Researcher: The target is an unannotated protein from a freshwater metagenome, possibly a single domain: MTMLPKTPTEEFEAELNRVLTRLRSMSIEKLSSVDQVFKELSTALLQCSASLGDQAPVALPDIQPRAYVDVITVLAQDLKNAAIDETQLVAGTSALAVARRALP

The starting nanobody is: QVQLVESGGGSVQAGGSLRLSCAASGVTGRIYGPGWFRQAPGKQREFVAAINDIDDITYYADSVKGRFTITRDNAKNTMYLQMDSLKPEDTAVYYCNAYILNEGGLFYRYWGQGTQVTVSS

Predicted complex (target, then binder):
């Protein structure tokens, strides 16, 4: 229990750690079954980093399940580095929370 | 064709109140991290408020803490900015924004057209 409100960065890191912990616990077979969750999360993190409205869709390359943890880690770090306003981190945190609740 | 539309702007004397609305249309999926920004003439657009769409945790710029309240109504895809104790320094065009994931996997950040708020002394 925390007595102080978390900053947007602290909340983002907390949700990130929850998602990564769950993904790290999965076998390669289980990771293959959550490809849609991965695709939605990775796309959201990438788009939150862009800080541009109404942009064309960004297509990620085909990512193998064994790389999911590493890709999410890099994209999350990129978002933290690129964010210039709090809504970028708030939206990223929401995407992480949605992903966490969708993982087995 | 997602649209965000602000309303509720207008003119008010210092100390007064206004309530802005931001309605989203064309949404077939989920709205992430909706928030408000403002831009006064000759200044850069600045953050005002945001709300976490999962837990309804709110974030405010220091300049508006205690005076502004962001809320949302998920059933209507609408968020609100209640602005109390308004000051002339709050005069600006107010913009809402959100990231929206529609069915079909398109995830983008959208901005409204803006609504003018003018606070006279």
């Amino acid at each position: 229990m925390t007595m102080l409100p978390k900053t947007p960065t602290e909340e983002f890191e907390a949700e990130l750690n929850r998602v990564l912990t769950r993904l790290r616990s999965m076998s390669i077979e289980k990771l293959s079954s959550v490809d849609q969750v991965f695709k939605e999360l990775s796309t959201a993190l990438l788009q939150c980093s862009a800080s541009l409205g109404d942009q064309a869709p960004v297509a990620l390359p085909d990512i193998q399940p064994r790389a999911y943890v590493d890709v999410i880690t890099v994209l999350a770090q990129d978002l933290k580095n690129a964010a210039i306003d709090e809504t970028q981190l708030v939206a990223g945190t929401s995407a992480l929370a949605v992903a966490r609740r969708a993982l087995p | 064709q997602v649209q965000l539309v602000e309303s509720g702007g207008g003119s008010v004397q210092a100390g007064g109140s206004l309530r802005l609305s931001c309605a989203a249309s064309g949404v077939t999926g989920r709205i992430y991290g909706p928030g408000w920004f403002r831009q006064a003439p000759g200044k850069q657009r600045e953050f005002v408020a945001a709300i976490n769409d999962i837990d309804d945790i709110t974030y405010y710029a220091d300049s508006v803490k205690g005076r502004f309240t962001i809320t949302r109504d998920n059933a209507k895809n609408t968020m609100y900015l209640q602005m109390d104790s308004l000051k002339p320094e709050d005069t600006a065009v107010y913009y809402c924004n959100a990231y929206i994931l529609n069915e079909g996997g398109l995830f983008y950040r959208y901005w409204g057209q803006g609504t003018q708020v003018t606070v006279s002394s």

Modeller: All structures and outcomes here are predictions, not measurements.

Researcher: Do tyrosine 99 to lysine, tyrosine 108 to leucine and arginine 109 to isoleucine make this binder stickier?

Modeller: No, it is predicted to be far less sticky. In the parent, the best design so far, CDR3's Tyr99 rests against target Cys48, Gln88 and Ala91, Tyr108 covers the target's Gln55–Pro57 stretch, and Arg109 forms a salt bridge with target Asp85. The variant has no reliable pose, so its contacts are unknown.

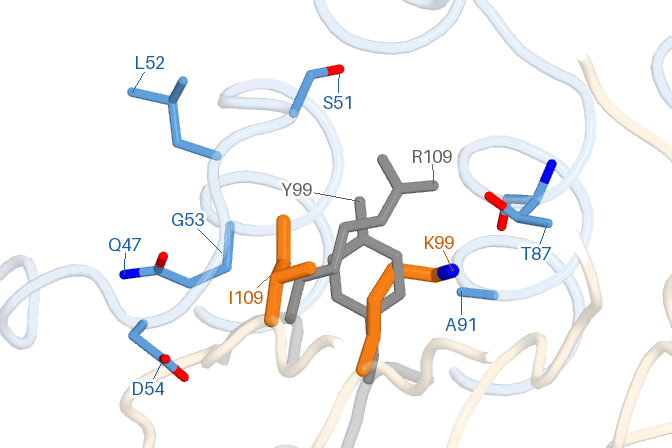
Tyrosine 99 to lysine and arginine 109 to isoleucine on the parent's pose, with old side chains gray, new ones orange, and target residues including Leu52 and Ala91 blue. Dashes in these pictures mark polar contacts in a single prediction; the description keeps to bonds found in a majority of the models.

Researcher: Will isoleucine 57 to threonine and tyrosine 99 to isoleucine let it engage more strongly?

Modeller: No, far less strongly, as modelled. Binder Ile57 only grazes target Glu11, so losing Tyr99's broad ring against the helices seems the likelier cause, though the new pose is uncertain.

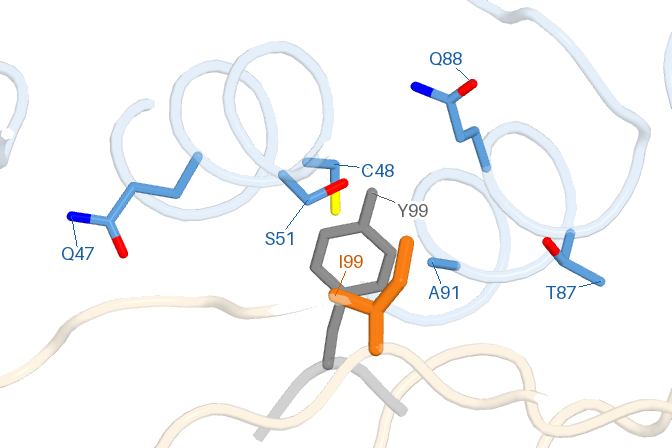
Tyrosine 99 to isoleucine, with target Cys48, Gln88 and Ala91.

Researcher: Would ordering leucine 106 to isoleucine with phenylalanine 107 to tyrosine give me a better binder?

Modeller: No, the prediction is a roughly equivalent binder. Its Ile106 keeps leucine's contact with target Pro57 and adds Gln47. Its Tyr107 gains a backbone hydrogen bond to Gln47 but loses phenylalanine's packing against target Ala44 and Cys48. These may cancel out, and the parent stays.

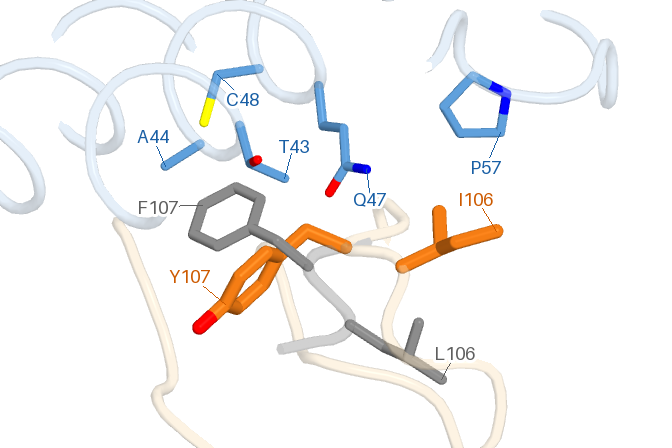
Leucine 106 to isoleucine and phenylalanine 107 to tyrosine, with target Gln47 and Pro57.

Researcher: How would asparagine 52 to serine, tyrosine 99 to arginine and tyrosine 108 to aspartate change engagement?

Modeller: They greatly weaken predicted engagement. Binder Asn52 only brushes the target, but both tyrosines pack against it, and charged replacements may be costly to shield from water. No dependable pose confirms this.

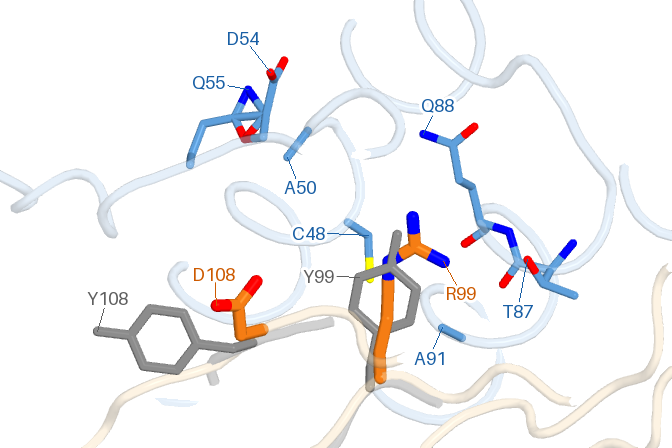
Tyrosine 99 to arginine and tyrosine 108 to aspartate, with target Cys48 and Gln55.

Researcher: Are tyrosine 99 to leucine, tyrosine 108 to lysine and arginine 109 to glutamine bad news for binding?

Modeller: Yes, computed binding suffers badly. The binder's placement becomes unclear, but leucine lacks Tyr99's flat face, and neutral glutamine cannot reproduce the salt bridge to target Asp85.

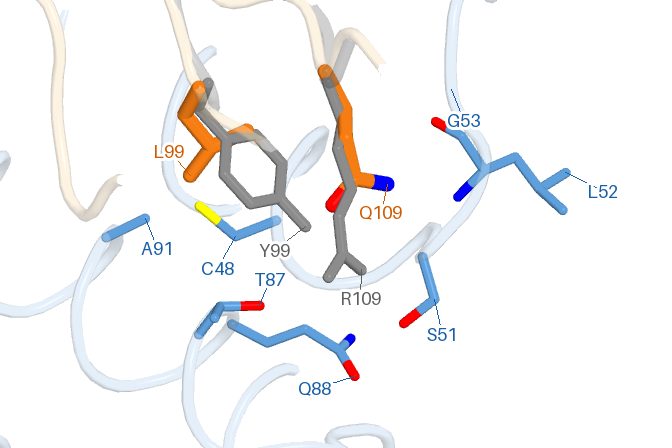
Tyrosine 99 to leucine and arginine 109 to glutamine on the parent's pose, with target Leu52 and Thr87.

Researcher: Do tyrosine 108 to lysine and arginine 109 to lysine compromise recognition?

Modeller: Yes, predicted recognition is severely compromised, with no trustworthy pose. Lysine keeps Arg109's charge but lacks its forked guanidinium group, which may help it reach both target Asp85 and Thr87. This round cannot separate the two replacements.

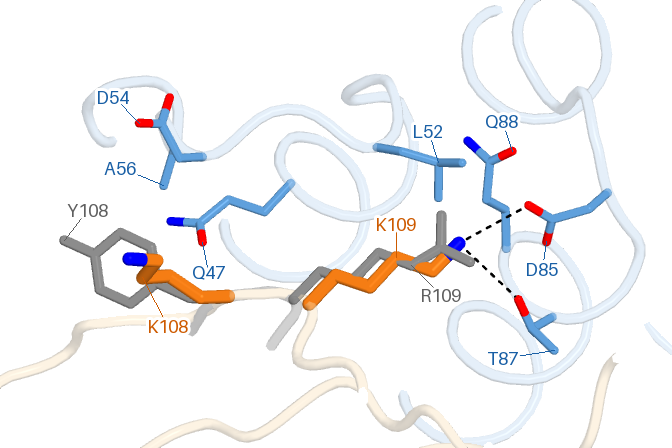
Tyrosine 108 to lysine and arginine 109 to lysine, with target Ala56, Asp85 and Thr87.

Researcher: Do tyrosine 32 to glycine and tyrosine 99 to isoleucine make it stickier?

Modeller: No, far less sticky in the prediction. CDR1's Tyr32 lies along a target helix at Ala91, Ser94, Ala95 and Val98. The new arrangement is unresolved, but glycine has no side chain to cover that surface, and Tyr99's ring goes too.

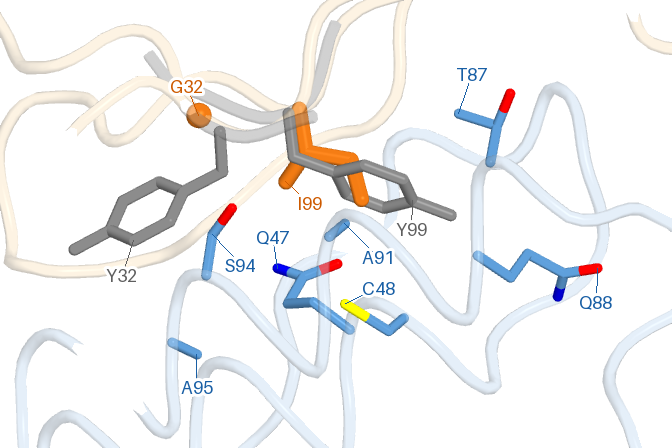
Tyrosine 32 to glycine and tyrosine 99 to isoleucine, with target Ala91 and Ser94.

Researcher: Will tyrosine 59 to asparagine, tyrosine 99 to phenylalanine and leucine 106 to isoleucine let it engage more strongly?

Modeller: No, it is expected to engage far less strongly, without a settled pose. CDR2's Tyr59 touches target Pro8 and Val90 and hydrogen-bonds to Glu11, a span asparagine may be too short for. Phenylalanine removes only Tyr99's hydroxyl, whose importance remains open.

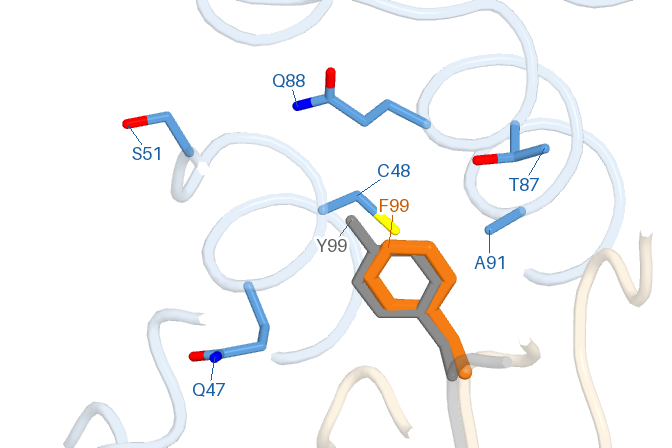
Tyrosine 99 to phenylalanine, with target Cys48, Gln88 and Ala91.

Researcher: Would aspartate 53 to proline, tyrosine 99 to aspartate and arginine 109 to leucine give me a better binder?

Modeller: No, a far worse one is predicted. Binder Asp53 hydrogen-bonds to target Ser94, and proline could distort its loop. The other replacements remove a packing ring and target Asp85's charged partner. The resulting contacts cannot be assigned.

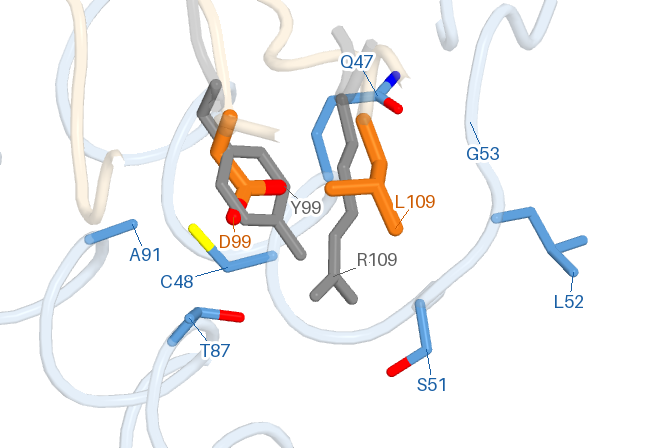
Tyrosine 99 to aspartate and arginine 109 to leucine on the parent's pose, with target Cys48 and Thr87.

Researcher: How would isoleucine 51 to leucine, tyrosine 99 to leucine and tyrosine 110 to threonine change engagement?

Modeller: Modelled engagement weakens sharply, leaving the pose in doubt. Binder Ile51 skims target Val90 and Tyr110 makes no lasting contact, so suspicion falls on losing Tyr99, although the others could affect the nanobody's own shape.

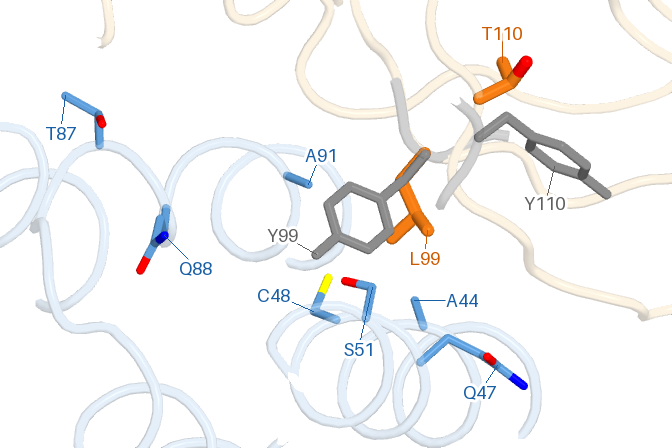
Tyrosine 99 to leucine and tyrosine 110 to threonine, with target Cys48 and Ala91.

Researcher: Are aspartate 53 to lysine and tyrosine 110 to phenylalanine bad news?

Modeller: Yes, predicted binding suffers greatly. A long, positive side chain replaces the short, negative partner of target Ser94 and may fit poorly there. Without a credible pose, that stays tentative.

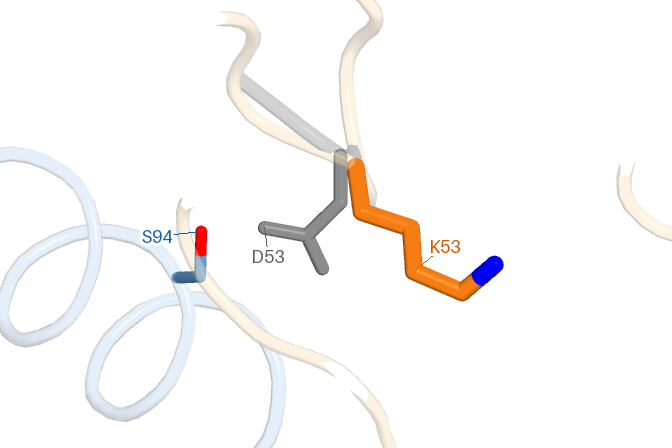
Aspartate 53 to lysine, with target Ser94.

Researcher: Do isoleucine 31 to threonine, glycine 33 to alanine and tyrosine 108 to lysine compromise recognition?

Modeller: No, predicted recognition improves, and this becomes the parent. Binder Ala33 settles against target Val90 and Ala91, which glycine hardly reached, so its methyl may fill a gap. Position 31 stays off the target, and Lys108 gives up tyrosine's packing. That ring looks dispensable here, pointing to Arg109's loss as the trouble in the double-lysine round.

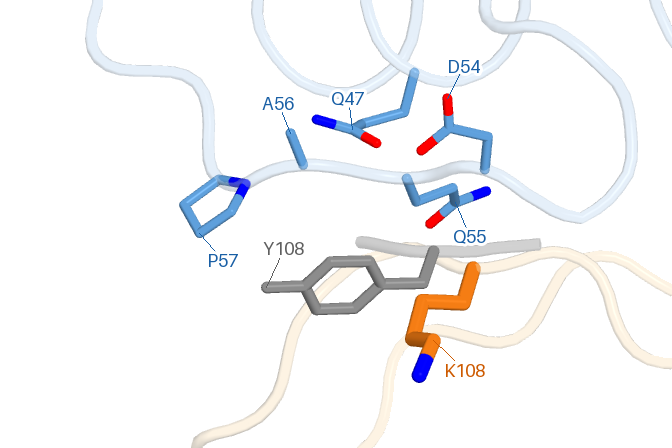
Tyrosine 108 to lysine, with target Gln55, Ala56 and Pro57.

Researcher: Do proline 34 to serine and isoleucine 57 to serine make it stickier?

Modeller: Yes, much stickier by prediction, and both carry forward into the new parent. Neither serine steadily touches the target, and the old residues offered only Ile57's faint contact with target Glu11, so direct contacts don't explain the gain. Binder Tyr32 acquires a backbone hydrogen bond to target Ser94 while leaving Ala91; perhaps removing proline lets CDR1 adjust.

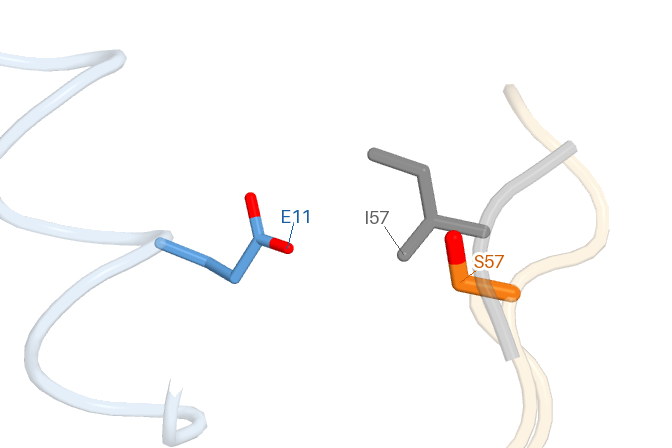
Isoleucine 57 to serine, with target Glu11.

Researcher: Will phenylalanine 107 to tyrosine and arginine 109 to lysine let it engage more strongly?

Modeller: No, far less strongly, as computed. This parent's Arg109 has the salt bridge to target Asp85, packing against Thr87 and a backbone hydrogen bond to Gln55. Lysine manages only glancing contacts, suggesting that charge alone is insufficient. Binder Tyr107 also trades packing against target Gln47 and Cys48 for a backbone hydrogen bond to Gln47.

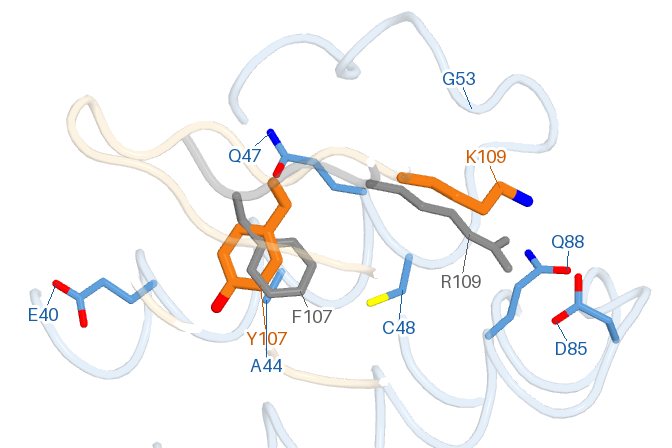
Phenylalanine 107 to tyrosine and arginine 109 to lysine, with target Gln47 and Asp85.

Researcher: Would ordering aspartate 53 to glutamate, leucine 106 to isoleucine and phenylalanine 107 to tyrosine give me a better binder?

Modeller: No, a worse one is expected. Either acid at binder position 53 merely brushes target Ser94. Ile106 gains contact with target Val58, and Tyr107 keeps phenylalanine's packing while hydrogen-bonding to target Ala91's backbone. These contacts don't account for the decline.

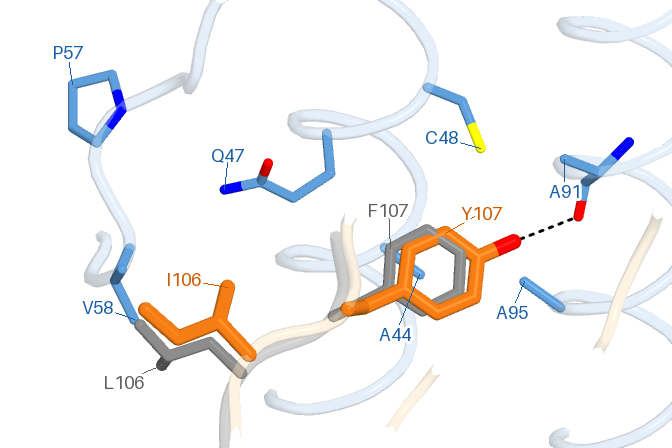
Leucine 106 to isoleucine and phenylalanine 107 to tyrosine, with target Val58 and Ala91.

Researcher: How would isoleucine 51 to tyrosine, phenylalanine 107 to proline and lysine 108 to threonine change engagement?

Modeller: They weaken predicted engagement. Binder positions 51 and 108 have little contact before or after. Pro107 retains target Ala44 and Gln47 but loses Cys48, while binder Tyr32 shifts from target Val98 toward Ala44 and Ala91. Either change could contribute.

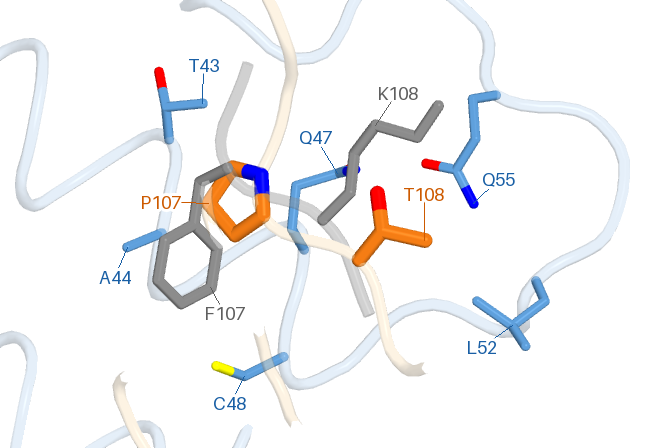
Phenylalanine 107 to proline and lysine 108 to threonine, with target Ala44, Cys48 and Gln55.

Researcher: Are tyrosine 99 to isoleucine and phenylalanine 107 to tyrosine bad news?

Modeller: Yes, modelled binding suffers heavily. Binder Ile99 keeps target Thr87, Gln88 and Ala91 and adds Leu52, but both replacements lose Cys48. Uncovering that hydrophobic residue may cost more than new backbone hydrogen bonds to target Gln47 repay.

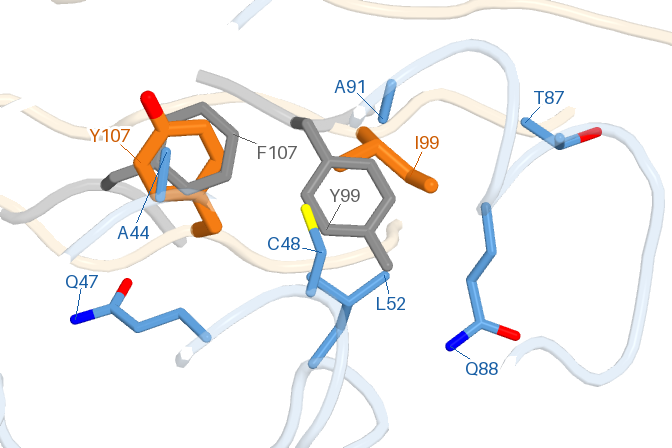
Tyrosine 99 to isoleucine and phenylalanine 107 to tyrosine, with target Gln47, Cys48 and Leu52.

Researcher: Which design comes out best?

Modeller: The parent carrying Thr31, Ala33, Ser34, Ser57 and Lys108, predicted to bind far better than the start: QVQLVESGGGSVQAGGSLRLSCAASGVTGRTYASGWFRQAPGKQREFVAAINDIDDSTYYADSVKGRFTITRDNAKNTMYLQMDSLKPEDTAVYYCNAYILNEGGLFKRYWGQGTQVTVSS

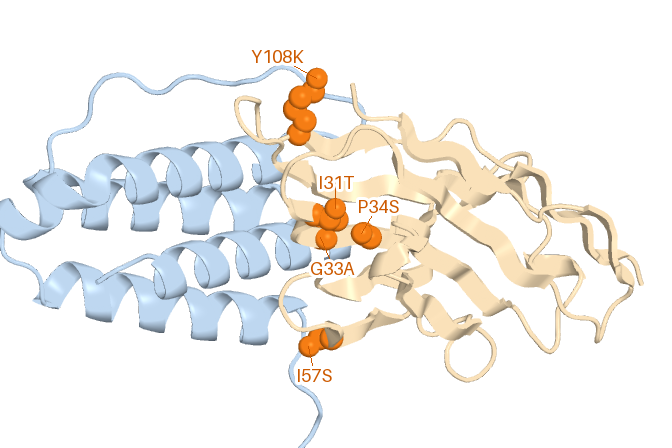
The final complex, with the target pale blue, the binder pale orange and replaced side chains as orange spheres.

Researcher: What does this target want from a binder?

Modeller: The predictions favor aromatic rings against its helices: binder Tyr99 and Phe107 around target Cys48, Tyr32 along target Ser94, Ala95 and Val98, and Tyr59 against target Pro8 and Val90. They also favor arginine at binder position 109 facing target Asp85, a small alanine at 33, and serines together at 34 and 57.

Because the replacements come in groups, individual roles are inferred. Still, every round replacing Tyr99 or Arg109 fares far worse, even with similar side chains, and none altering binder Asp53 or Phe107 improves. The predictions favor leaving those alone and avoiding trades of ring packing for extra hydrogen bonds.